User: The target is dynein light chain from Selaginella moellendorffii.

Target sequence: MKLKSVDMPPAIQQHAVECAFQLLKNMDCKLNCKLIAWQLKKEFDKIHGPAWHCIVGTSFGSYVTHSVGGFIYFAVGKVSILLFRTAIEVVDKK

Starting minibinder: GSYSTPMVFADEGEPQPEAVISDDAPAGVIFPVYLDDGSVIGLFERASLEQAKKARKDLKKAAKDKSLSKKNRKAAKAMLKAIEKRIKELEAAQ

Modelled complex:
Amino acid sequence: MKLKSVDMPPAIQQHAVECAFQLLKNMDCKLNCKLIAWQLKKEFDKIHGPAWHCIVGTSFGSYVTHSVGGFIYFAVGKVSILLFRTAIEVVDKK
Amino acid sequence: GSYSTPMVFADEGEPQPEAVISDDAPAGVIFPVYLDDGSVIGLFERASLEQAKKARKDLKKAAKDKSLSKKNRKAAKAMLKAIEKRIKELEAAQ
């Protein structure tokens, strides 16, 4: 595992890395990057609250806006994982 | 709120990126994700015209930034092409 960039409390970093490691141990990323991204996002929404977003792949570029303390970018083998949080905007219903 | 806008470049292996973005991401959050084949995952739909123009400015700077690798400057150029297309769409919808 290689940590590339982070703005996240250490315990939450460990959760992200551990969850990703378990998912990749059990799944071939060539066929399952979307499922891995979905499961990471869903786990983080459940445990840490919304709204998380996740990109998983071997080659991508991204320009994202994230909440303070809600950003991690790391690799497990050749698979890069970008996981970040945004605020939920309360939208007027009218 | 406090936000940060990092640029992320994944440059390992063949492109297979997948993204899962929350439907409740706030308006004006920019998520341009570039794939090596020149396609872009449709994250720009959340950006305002002004935010898209700011991303264009930042991407133009990155595309010329000699402190970035040649590969990363090329990724910035591809993201720039994508954001320029989105800006034209937003201006046409006004």

All structures and binding effects here are computed, not measured.

What does V8E+E12M+E18Q+D36E do?

Model: It gives a poorer predicted binder and is dropped. Neither design is placed reliably on the target, so contacts cannot explain why.

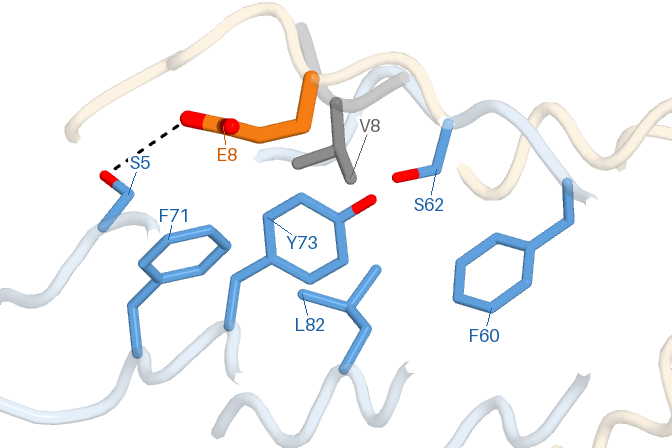
V8E near target F71, Y73 and L82, with the old side chain gray, the new one orange and target residues blue. In every panel, a dashed line is a polar contact in that particular model; only those that persist from model to model count as bonds in the text.

User: And S22N+A27V+Y34F+D36L?

Model: Predicted binding is about the same, and the pose is still uncertain. The starting design stays.

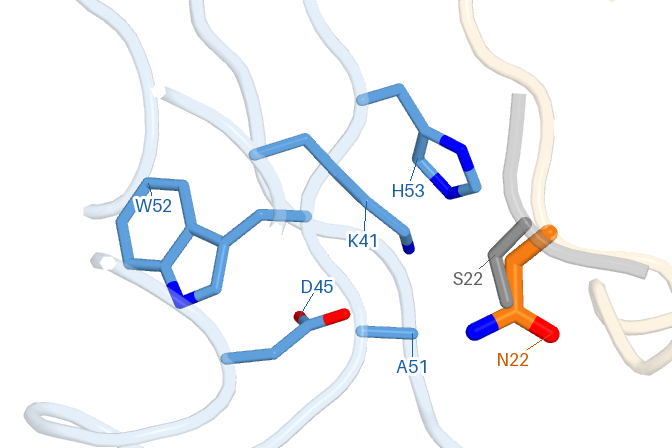
S22N near target K41, W52 and H53.

User: What about S4V?

Model: This mutation in the first strand also leaves predicted binding essentially unchanged, with no trustworthy pose. It is not kept.

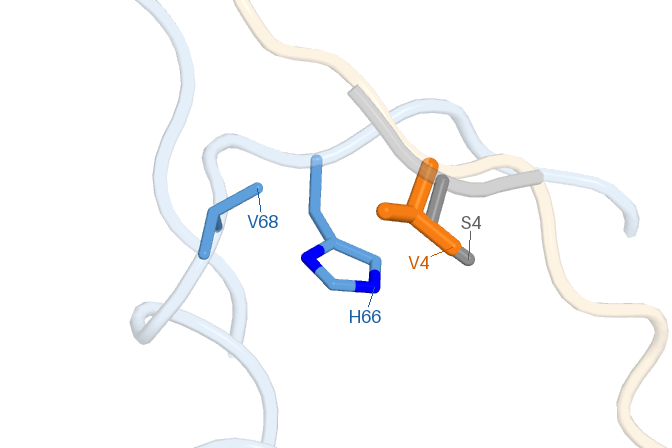
S4V near target H66 and V68.

User: What happens with P6N+Q16K+V20A+K71R?

Model: This is a far better predicted binder and becomes the current lead. A defined pose appears. Binder N6 pairs its backbone with target V64, hydrogen-bonds to target H66 and packs against that residue and F71. Binder A20 pairs with target V56 and rests against C33 and K34. Binder R71 hydrogen-bonds to target S59, while K16 finds no stable partner.

Proline lacks a backbone NH, so removing it may let the first strand extend the target's sheet, though this round isolates no single mutation.

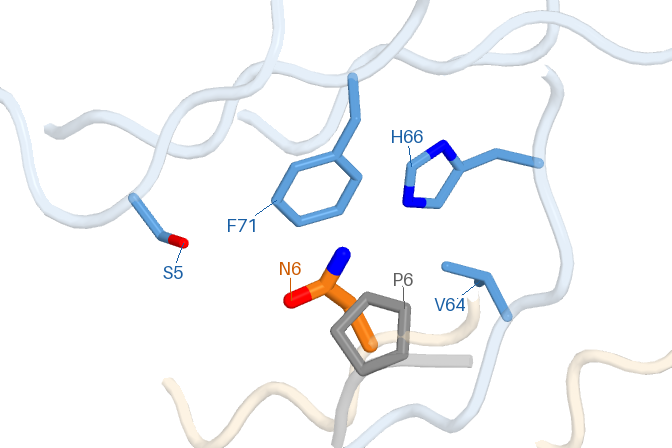
P6N near target V64, H66 and F71.

User: How does T5D fare?

Model: It is predicted to strengthen binding and joins the lead. Binder T5 packs against target Y63 and T65. D5 still leans on Y63 but hydrogen-bonds to T65, whose hydroxyl suits a carboxylate. That bond may outweigh the loss of a salt bridge between binder D23 and target K41.

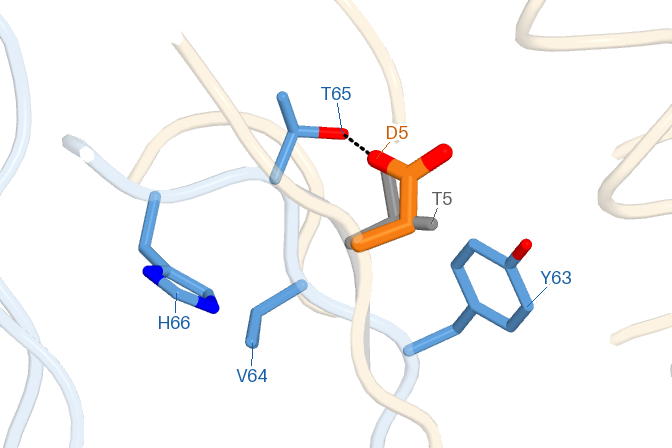
T5D near target Y63 and T65.

User: And F9L+A20Q+D24S+V33F?

Model: The result is a far poorer predicted binder, so it is discarded. Binder Q20 loses alanine's backbone pairing with target V56 and its packing on C33, perhaps because it is too long. L9 and S24 give up faint contacts. Binder F33 gains packing on target I55 and F60 through S62, plus a backbone bond with G61, without rescuing the set.

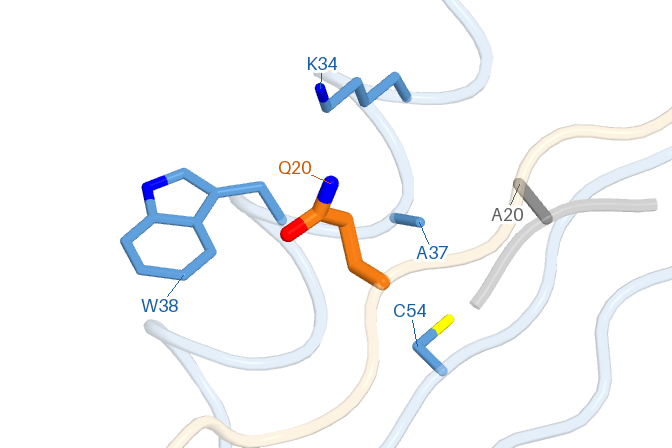
A20Q near target K34, A37 and W38, with the old binder overlaid on the new pose.

User: What does I21F do?

Model: It is predicted to weaken binding, and I21 stays. The ring packs against target I55, but the binder loop's backbone hydrogen bond to target K34 disappears. The extra bulk may displace the loop.

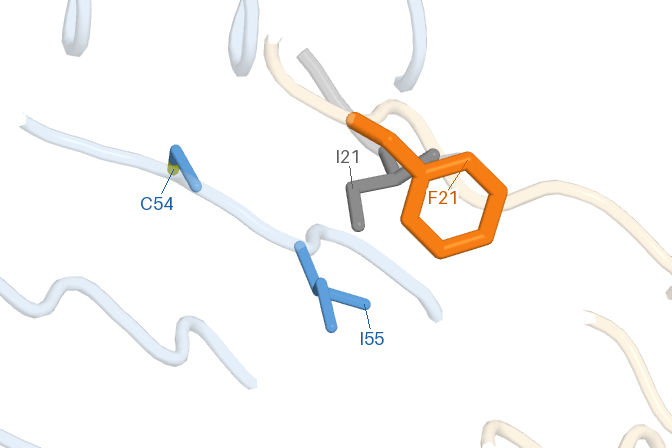
I21F near target C54 and I55.

User: What about Y3I+A10P+E18V+A27S?

Model: Predicted binding hardly changes, so the current lead stands. Binder I3 loses tyrosine's contact with target S67, and P10, lacking an NH, loses the backbone bond with target F60. V18 keeps its bonds to target T58 while shifting from C33 to K30, and S27 stays clear of the interface. Gains elsewhere, including a salt bridge from binder D11 to target K4, may offset the losses.

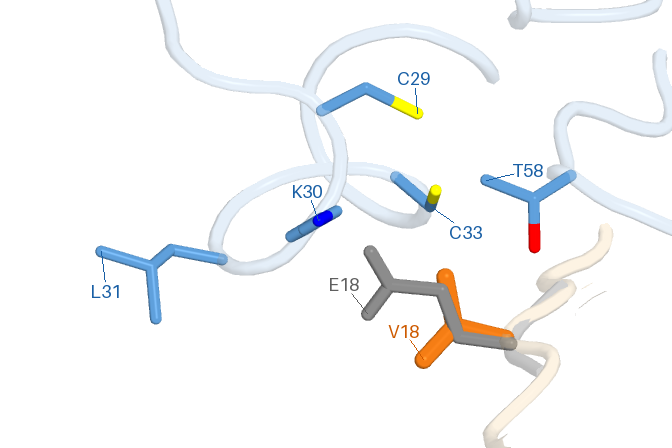
E18V near target K30, C33 and T58.

User: And S2F?

Model: That makes a poorer predicted binder and is dropped. Backbone pairing with target V68 survives, but serine's packing against it is lost. A large ring seems to fit this loop less well.

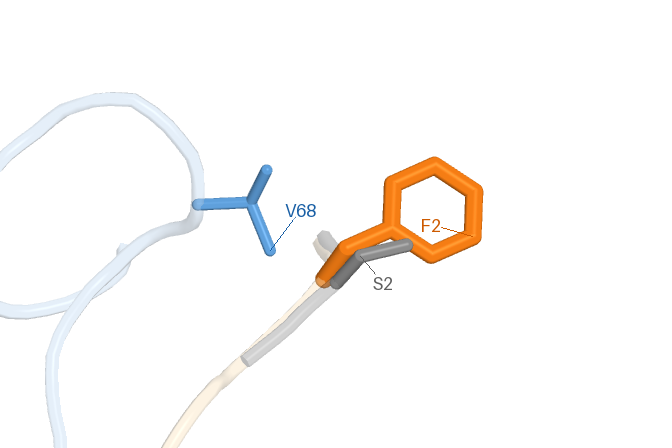
S2F near target V68.

User: How does M7R+V33R+R71N turn out?

Model: It is predicted to weaken binding greatly and is set aside. The pose becomes unreliable. In the lead, binder M7 packs against target Y63, V33 grazes target F60 and G61, and R71 brushes target S59. Putting charges against a largely nonpolar surface may be costly, but the effects cannot be separated.

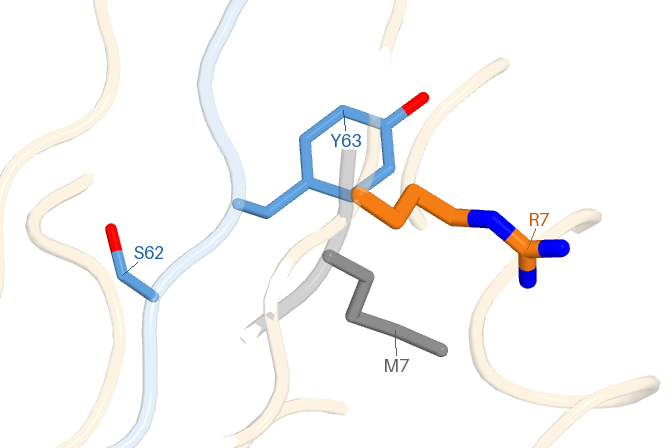
M7R near target S62 and Y63.

User: What about N6L+V8L+K16N+A20W?

Model: This is also a much poorer predicted binder, with no dependable pose, and the lead is unchanged. It replaces binder N6, which hydrogen-bonds to target H66; V8, which nestles against target F71, Y73 and L82; and A20, which lies against target C33 and K34. K16 has only a faint contact to lose. Crowding at 8 or 20 is plausible but untested alone.

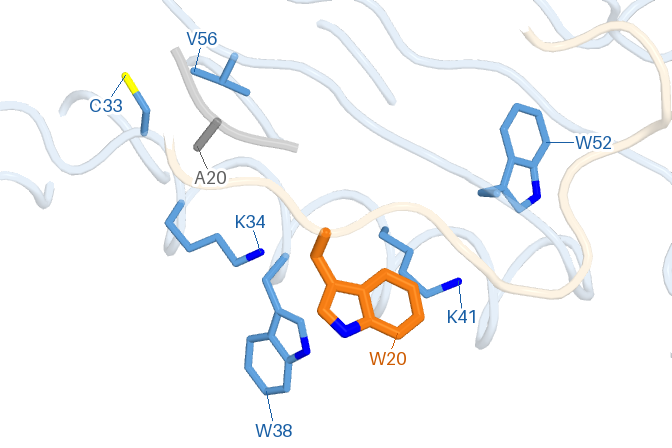
A20W near target C33, K34 and W38, with the variant overlaid on the earlier pose.

User: And V29L?

Model: It is predicted to weaken binding, so V29 remains. Leucine reaches target H53 and T86, where valine has no lasting contact. Meanwhile binder V8 gains target S62 but loses L82, suggesting that the new contact disturbs the first strand's fit.

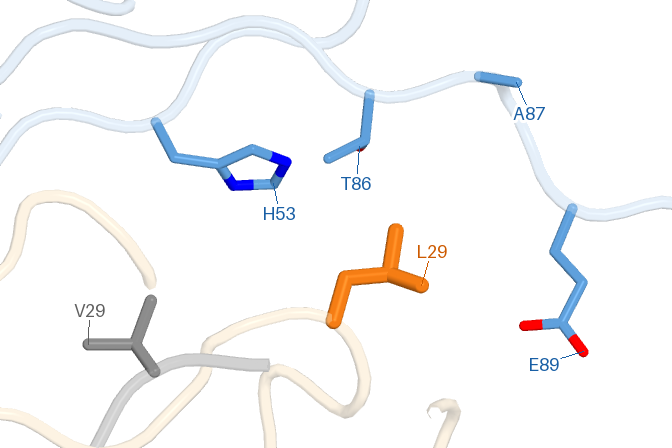
V29L near target H53 and T86, with the old binder overlaid on the new pose.

User: What does K16I do?

Model: The variant is a poorer predicted binder and is not kept. Lysine only skims target T58, whereas I16 packs against it and forms a backbone hydrogen bond. These gains do not account for the decline.

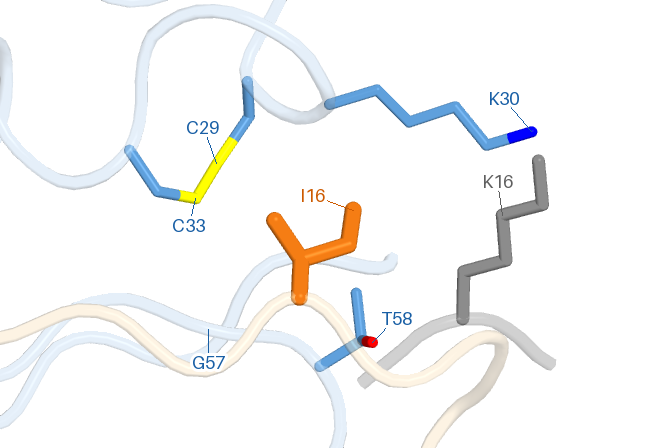
K16I near target C33 and T58, with the old binder overlaid on the new pose.

User: How about E45Y?

Model: It too is predicted to weaken binding, and E45 stays. Tyrosine packs against target T65, F84 and T86, where glutamate makes no consistent contact. Again, the contacts leave the outcome unexplained.

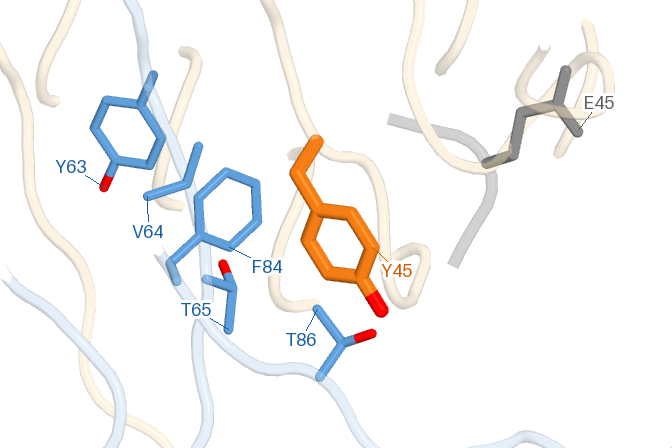
E45Y near target T65, F84 and T86, with the old binder overlaid on the new pose.

User: And S4A+D11E+V29I+E45L?

Model: Together they give a poorer predicted binder and are dropped. Binder A4 retains backbone pairing with target H66, E11 forms a salt bridge with target K4, I29 grazes target H53, and L45 packs against target V64, F84 and T86. The pose shifts: binder I41 and L43 pair with target G61 and Y63, while binder V8 loses target F71 and binder M79 loses G61. This arrangement may simply fit less well.

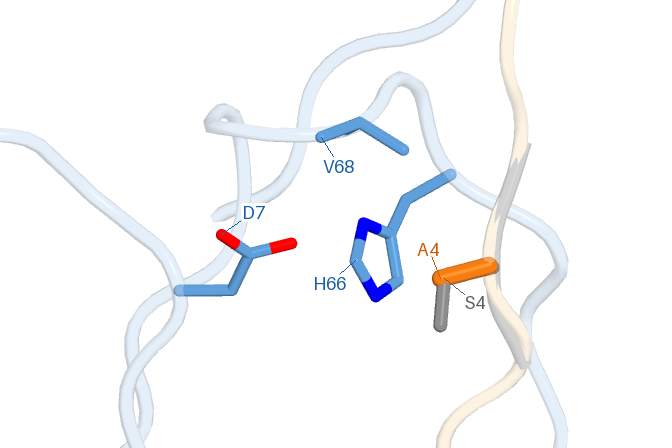
S4A near target H66 and V68.

User: What happens with F31T+P32L+D58N?

Model: It is predicted to strengthen binding and becomes the current lead. Binder T31 packs against target F84, where F31 has no stable contact. P32 only brushes target G61, but L32 packs against target Y63 and pairs with its backbone. Binder N58 keeps aspartate's hydrogen bond and packing with Y63. Binder V29 and I30 also settle against target T65 and Y63, although V8 loses target F71.

Removing proline may again free a strand to pair, this time the third, but the credit belongs to the whole set.

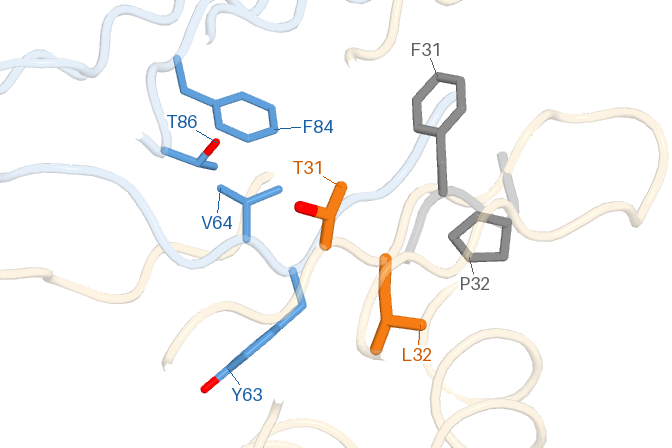
P32L and F31T near target Y63 and F84, with the old binder overlaid on the new pose.

User: And Y34T?

Model: It is predicted to weaken binding, so Y34 stays. Threonine keeps the backbone pairing with target G61 and adds a hydrogen bond there, but loses the packing. Glycine leaves a flat surface that a ring probably covers better.

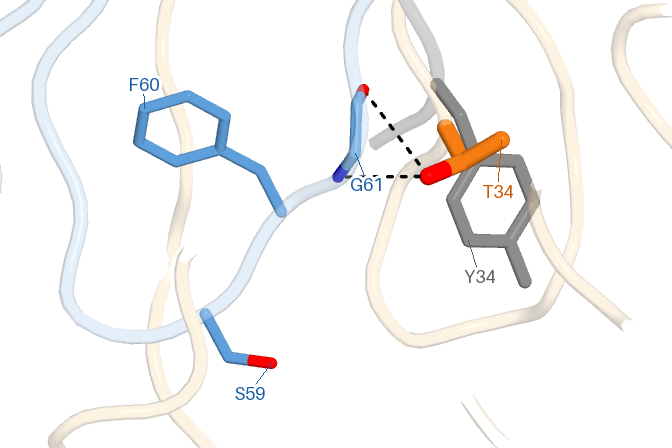
Y34T near target F60 and G61.

User: Which design is best overall?

Model: The one carrying T5D+P6N+Q16K+V20A+F31T+P32L+D58N+K71R, a far better predicted binder than the start, with a confidently modelled interface.

Its sequence: GSYSDNMVFADEGEPKPEAAISDDAPAGVITLVYLDDGSVIGLFERASLEQAKKARKNLKKAAKDKSLSKRNRKAAKAMLKAIEKRIKELEAAQ

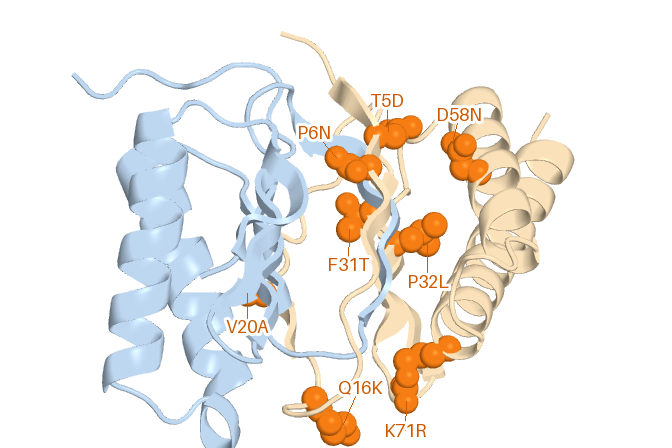
The final complex, with the target pale blue, the binder pale orange and side chains that differ from the start as orange spheres.

User: What does this target want from a binder?

Model: The predictions favor backbone pairing along target F60 through V68. Binder S2, S4, N6, V8 and A10 pair with target V68, H66, V64, S62 and F60. Binder I30, L32 and Y34 take the alternating target residues T65, Y63 and G61. Both large-scale steps toward this arrangement remove a proline, at 6 and at 32, though always alongside other mutations.

Target Y63 is the side-chain hub, surrounded by nonpolar binder M7, I30, L32, A55 and L59 and hydrogen-bonded by D5 and N58. Single mutations favor aspartate at binder position 5, small serine at 2 and an aromatic ring at 34. The best design also fits compact V8 against target Y73 and L82, and T31 against target F84.

The predictions disfavor enlarging binder I21 or V29 and replacing K16 or E45 with hydrophobic residues, even when that adds contacts. Arginine at 7 or 33 and larger residues at 20 are suspect, but appear only in combinations, and A20 has no steady contact in the best design's model.